# A minibinder on the strands of a fish FYVE, RhoGEF and PH domain protein

The surface that our binder covered was built mostly from beta strands. Leucines, a proline and several aromatic rings offered places to pack, while lysines, an arginine and a few acidic groups supplied charge. It belonged to FYVE, RhoGEF and PH domain-containing protein 5-like isoform X1, from Notothenia coriiceps.

Here was the target sequence: MSITQVTVTEEGSISGALQRSKKTKRNWKKLWFLLRDKVLYTYRVQEEKVASESLPLLGFTVKLPEKQWGEEEANVFQLYHKNTLYYSFRAEDTYTAERWVNAMEEATVL

And here was our starting point, a helical minibinder of 86 residues: QREAERVFRQILDDIRNGDFYDAAARSQYLIDMYVDDDEDSPEARRLYQRIVDAFAQLDGRARARLRRFYDGLRAHLARIRARRAQ

In silico complex, binder last:
Amino acid sequence: MSITQVTVTEEGSISGALQRSKKTKRNWKKLWFLLRDKVLYTYRVQEEKVASESLPLLGFTVKLPEKQWGEEEANVFQLYHKNTLYYSFRAEDTYTAERWVNAMEEATVL
Amino acid sequence: QREAERVFRQILDDIRNGDFYDAAARSQYLIDMYVDDDEDSPEARRLYQRIVDAFAQLDGRARARLRRFYDGLRAHLARIRARRAQ
């Protein structure tokens, strides 16, 4: 169930698994993310104690990819900074993708 | 090499201009460009250290705005150095 892959706390943080592709390395990798206090923390797995990345999202832009053929682009959303693509994310379903898009968009502004 | 140095100079320019979140974003892009996931190499450690040093030279107020990014870089660098030995 997609609900079990997304946790939202009362503080407004969100965590869960997403696949991610870096602009610099174009392959999907399943990682664990925590967005809290406008910072996106990346973990190799949920059990890891120290995040591999800690990226403030202020100034980033969330975009959806241009409509393409097939379902493989479904539930994909992207992080840009200015005109540069940093990451593509792929969620398990549309509900999960919408939750992350909303949360990340809120984190990109004060 | 030359591209990495140019991007690093841009990070320093961002910092000098007070564009601290731009500096953090560009730092992450530089890391993504030149460091593979979980890479433990002299080159990776050197790049992380250079970025840490750049942000450490900020005054206390500027560094406080980037504290989570800065602490994250230091924690990751410490983990890289401690891996396999521990």

The binder's helix 2 lay across the target's Leu55, Pro56, Phe60, His81 and Tyr86. An acidic binder loop then met the target's Lys22, Lys29 and Arg44, and helix 4 covered target Val39 and Tyr41.

At each step, a script made one mutation in the incumbent, the best design so far. However believable they sound, the structures and binding effects were all computed, and none was measured.

## Step 1: H76E

We began in the binder's helix 4, where glutamate replaced His76, a residue that only grazed target Ser52. The variant was predicted to bind far more weakly. It could not be placed reliably on the target, and the histidine's faint contact did not explain so large a drop.

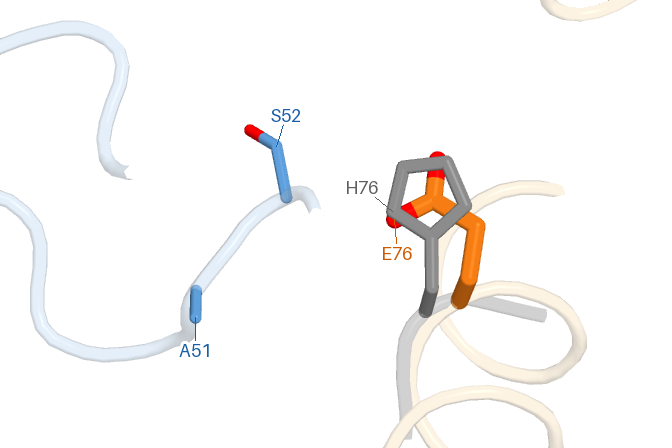
H76E, overlaid on the earlier design's pose near Ala51 and Ser52, with the old side chain in gray, the new one in orange and target residues in blue. Here and below, any dashes link polar atoms that lie close in one sampled model; the discussion ignores those that don't recur across predictions.

## Step 2: R79Y

One turn along, binder Arg79, which brushed target Val50, Ala51 and Ser52, became tyrosine. This design, too, was predicted to bind much more weakly. No trustworthy arrangement of the complex emerged, so the cause remained unclear.

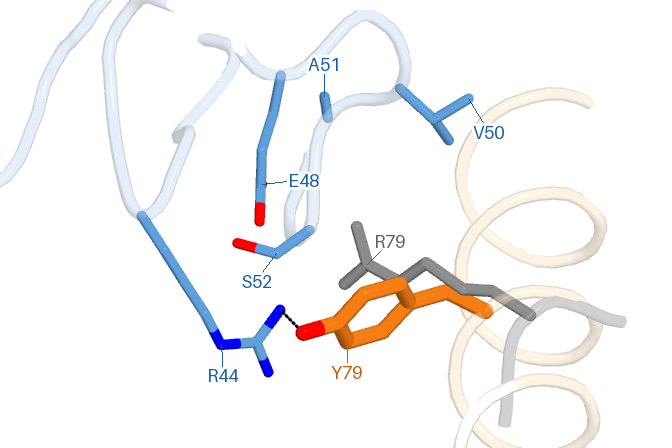
R79Y beside target Arg44, Glu48, Val50, Ala51 and Ser52.

## Step 3: F69Y

The binder's Phe69, in helix 4, rested on target Pro56, and tyrosine added a hydroxyl to its ring. The prediction was for weaker binding. Tyr69 kept Pro56 and reached target Ser54. Elsewhere, binder Gln28 gained a hydrogen bond to target Tyr87, while binder Asp32 lost its backbone hydrogen bond to target Thr24. Perhaps accommodating the hydroxyl shifted helix 2 unfavorably.

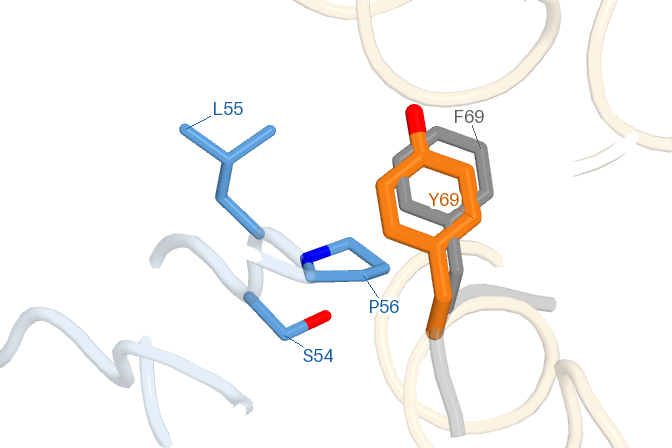
F69Y with target Ser54, Leu55 and Pro56.

## Step 4: D32E

Asp32, in the binder's helix 2, formed a salt bridge with target Lys22 and hydrogen bonds with Thr24 and Tyr87, all close to the target's acidic Glu53. Glutamate lengthened it by one carbon. Predicted binding fell sharply, and no dependable pose remained. Since the charge was unchanged, this polar network probably required the shorter reach.

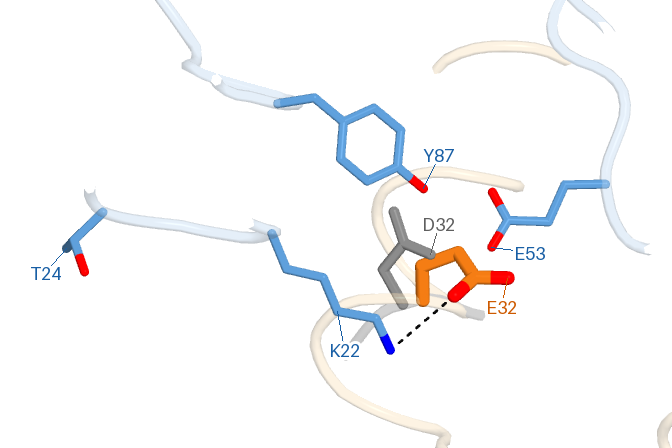
D32E among target Lys22, Thr24, Glu53 and Tyr87.

## Step 5: F69I

Back at binder Phe69, isoleucine replaced the ring lying against target Pro56. The result was predicted to bind far more weakly, and its placement was uncertain. Aromatic faces stack well on proline, which may explain why tyrosine had cost less than this branched side chain.

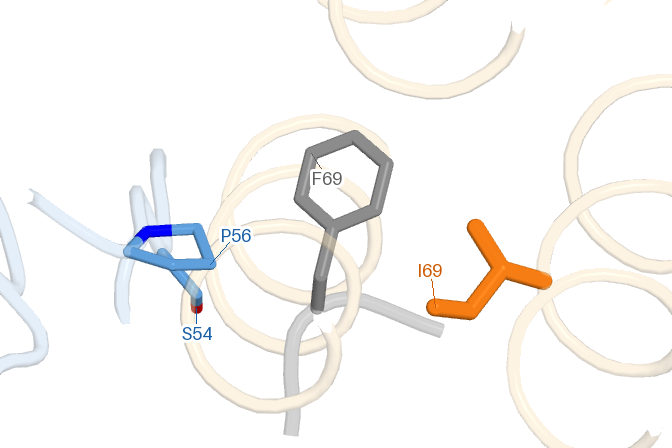
F69I, overlaid on the earlier design's pose, with target Ser54 and Pro56.

## Step 6: D38G

In the binder's acidic loop, Asp38 paired with target Arg44. With glycine there, the design was expected to bind much more weakly, and it found no convincing position on the target. Removing the carboxylate ruled out that salt bridge, and glycine may also have loosened the loop.

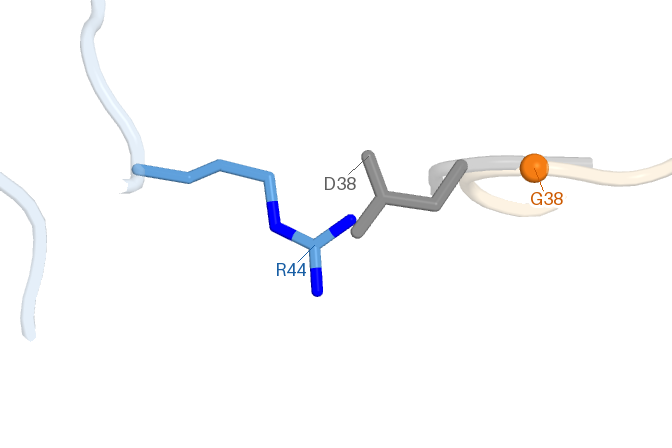
D38G opposite target Arg44.

## Step 7: A25L

Ala25, in the binder's helix 2, nestled among target Phe60, His81 and Tyr86, with a backbone hydrogen bond to that tyrosine. Changing it to leucine gave far weaker predicted binding. There was no reliable complex to inspect, but a space that suited a methyl group was plausibly too small for leucine.

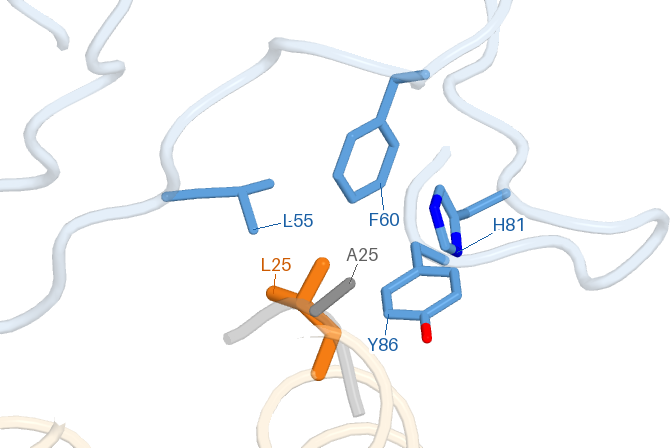
A25L amid target Leu55, Phe60, His81 and Tyr86.

## Step 8: R68P

Next, proline replaced binder Arg68 in helix 4, which touched target Val39 and Tyr41 and made a salt bridge with the target's Asp37. This variant was predicted to bind more tightly, and it became the incumbent.

Pro68 gave up the salt bridge but kept both packing partners, and binder Arg79 gained a hydrogen bond to the backbone of target Ala51. Proline usually strains a helix, because it lacks the backbone hydrogen that helical bonding needs. Here its compact ring may have suited the nonpolar patch, or adjusted how helix 4 lay.

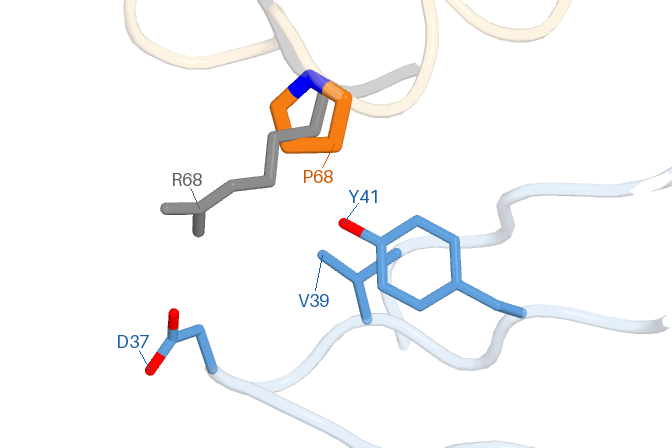
R68P with target Asp37, Val39 and Tyr41.

## Step 9: P42A

With R68P carried forward, alanine replaced binder Pro42, a helix 3 residue with no lasting target contact. Predicted binding was essentially unchanged, so the incumbent stayed. Ala42 did not engage the target either, and binder Arg83 approached the similarly charged target Arg44 at no evident cost.

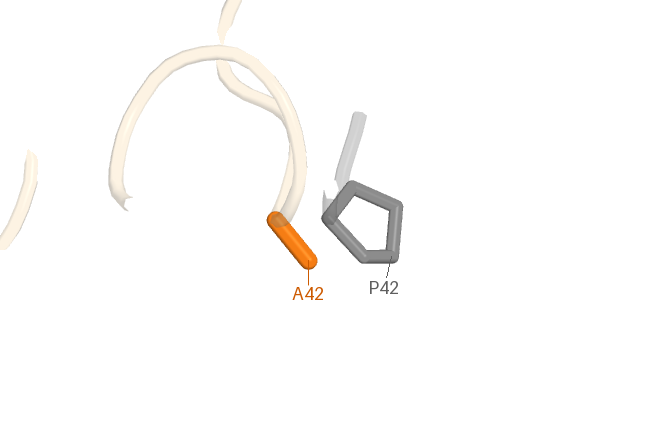
P42A, with no target residue near enough to be drawn.

## Step 10: A25G

Glycine removed the methyl group that binder Ala25 tucked against target Phe60, His81 and Tyr86. The design was predicted to bind far more weakly than the incumbent. The backbone hydrogen bond to Tyr86 survived, but the packing vanished. Taken with leucine, this suggested a shallow hollow that needed filling and had little room to spare.

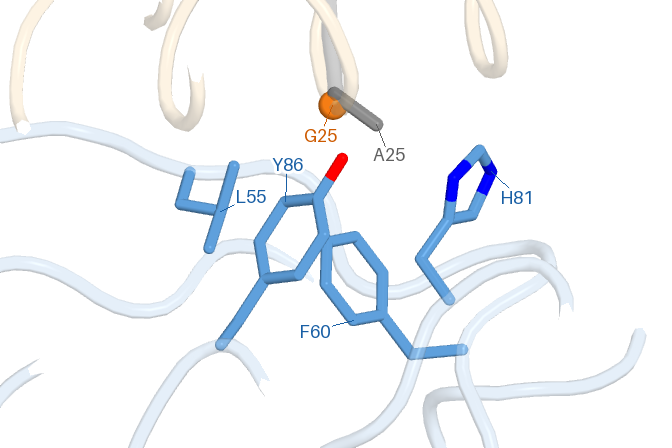
A25G amid target Leu55, Phe60, His81 and Tyr86.

## Step 11: Y21W

Tyr21, in the binder's helix 2, lay over target Pro56 and Leu58. When it became tryptophan, the design was predicted to bind more weakly. The larger ring kept both partners, and binder Gln28 gained a hydrogen bond to target Tyr87, but binder Arg79 lost its bond to target Ala51. The extra bulk may have nudged the whole binder.

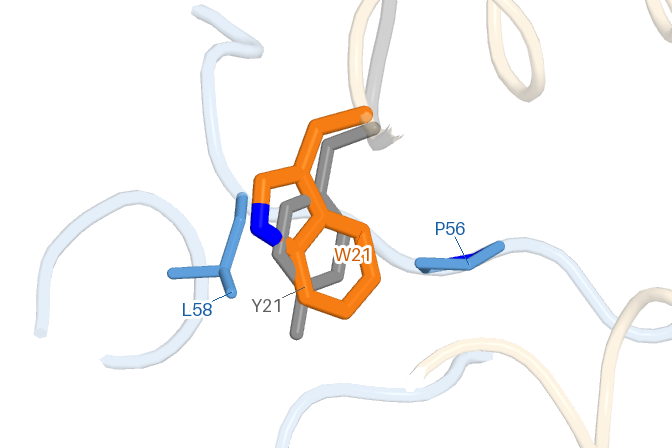
Y21W beside target Pro56 and Leu58.

## Step 12: Q28W

Tryptophan then went in for binder Gln28, which leaned on target Leu55 from helix 2. Much weaker binding was predicted.

Yet Trp28 touched target Glu53, Ser54 and Leu55 and hydrogen-bonded to the Ser54 backbone. Binder Asp36 also paired with target Lys25, and binder His76 met target Ser52. Against that, binder Pro68 lost target Tyr41, and binder Arg79 left target Ala51 to sit near the positive Arg44. The new contacts apparently came at the price of a poorer overall fit.

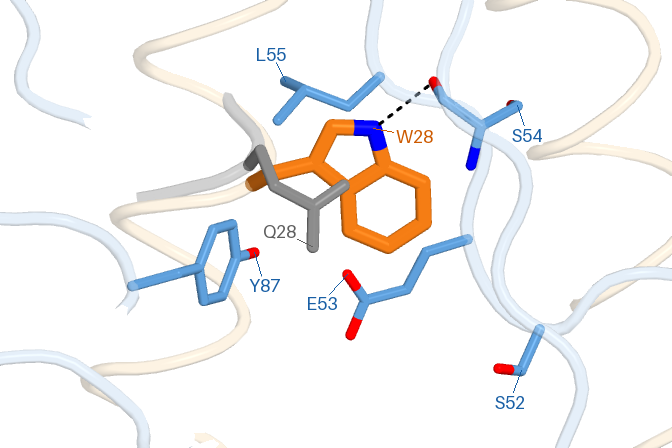
Q28W with target Ser52, Glu53, Ser54, Leu55 and Tyr87.

## Step 13: Y21Q

Binder Tyr21, the ring covering target Pro56 and Leu58, now became glutamine. This variant was predicted to bind far more weakly, with no credible docking. A flexible, polar amide was presumably a poor substitute for a flat ring on these nonpolar residues.

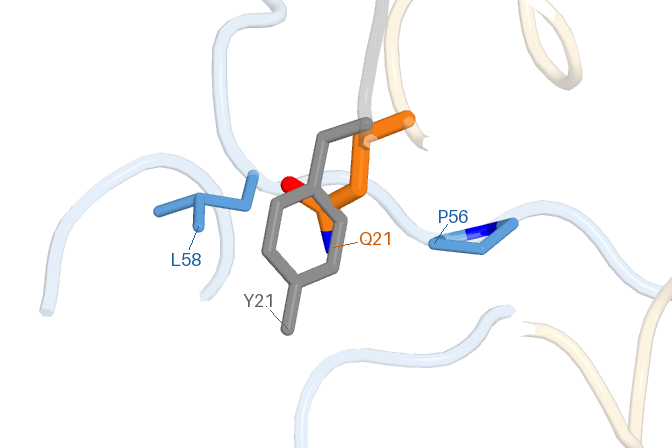
Y21Q beside target Pro56 and Leu58.

## Step 14: H76E

Glutamate again replaced binder His76, which skimmed target Ser52, this time in a design containing Pro68. It was predicted to bind more tightly and took over as the incumbent.

Glu76 formed a salt bridge with target Arg44. Binder Arg79 released target Ala51 and settled against Arg44 despite their like charges, perhaps helped by the nearby carboxylate. Binder Tyr29 also regained a contact with target Thr24 seen at the start.

Only R68P distinguished this variant from the one in step 1. The proline may have positioned helix 4 so that glutamate could reach the arginine. A mutation's predicted effect could thus reverse with its background.

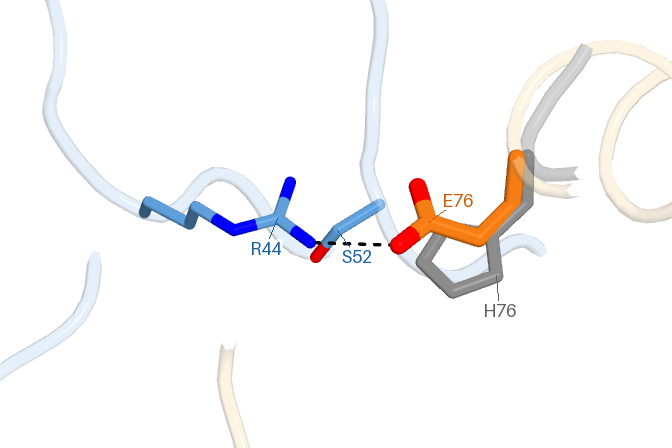
H76E with target Arg44 and Ser52.

## Step 15: P42A

On the R68P/H76E incumbent, binder Pro42 still had no stable target contact, and it was again changed to alanine. The variant was predicted to bind about as tightly and was not kept. Ala42 also stayed clear of the target, which likely explained both neutral results.

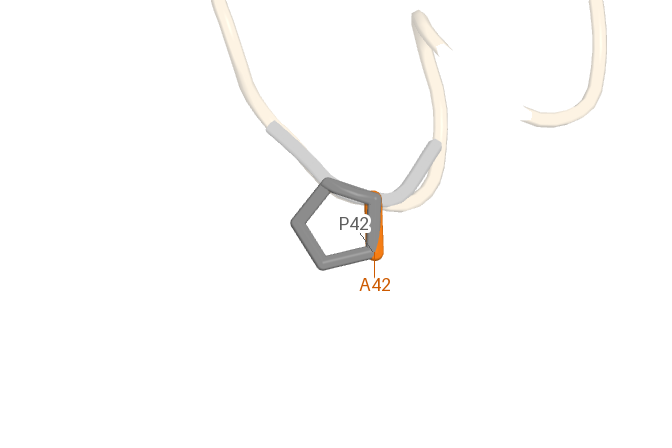
P42A, with no target residue within drawing distance.

## Step 16: Y21F

Phenylalanine stripped the hydroxyl from binder Tyr21, atop target Pro56 and Leu58. Predicted binding hardly moved, and the incumbent remained. Phe21 held both partners, although binder Tyr29 and Asp32 lost their contacts with target Thr24. Alongside tryptophan and glutamine, this implied that a six-membered aromatic ring mattered more than its hydroxyl.

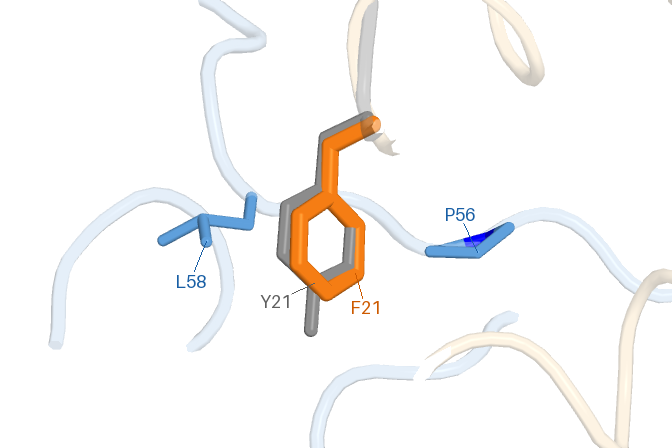
Y21F beside target Pro56 and Leu58.

## Step 17: A75N

Asparagine replaced binder Ala75, which only just reached target Val50 from helix 4. The two designs were predicted to bind about equally, so alanine stayed. Asn75 made fuller contact with Val50, while binder Tyr29 lost target Thr24. These changes may have been minor, or may have cancelled.

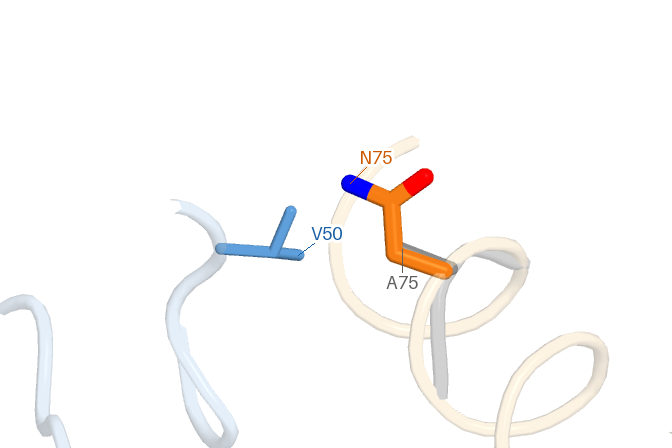
A75N next to target Val50.

## The design with R68P/H76E

The best design overall carried R68P/H76E and was predicted to bind far more tightly than the start, with a confidently modelled interface.

Its sequence was: QREAERVFRQILDDIRNGDFYDAAARSQYLIDMYVDDDEDSPEARRLYQRIVDAFAQLDGRARARLRPFYDGLRAELARIRARRAQ

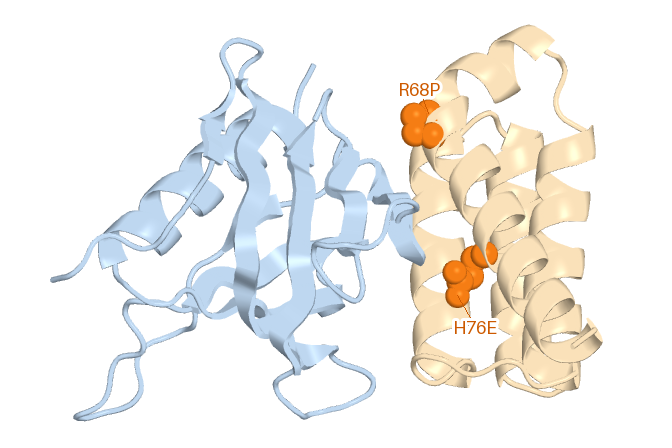
The whole final complex, with the target in pale blue, the binder in pale orange and the R68P/H76E side chains as orange spheres.

So what did this target want from a binder? Along helix 2, the predictions favored closely matched sizes: tyrosine or phenylalanine at position 21 over target Pro56 and Leu58, alanine at 25 against target Phe60, His81 and Tyr86, and aspartate at 32 beside target Lys22 and Tyr87.

On helix 4, they favored phenylalanine at 69 against target Pro56, and proline at 68 against target Val39 and Tyr41. They also favored acidic partners for target Arg44, namely binder Asp38 and, once Pro68 was present, Glu76.

The binder changes to avoid, by these predictions, were tryptophan at 21 or 28, loss of the ring at 21 or 69, a hydroxyl on Phe69, resizing Ala25, lengthening Asp32, glycine at 38 and tyrosine at 79. A snug fit and well-placed charge appeared to count for more than simply adding contacts.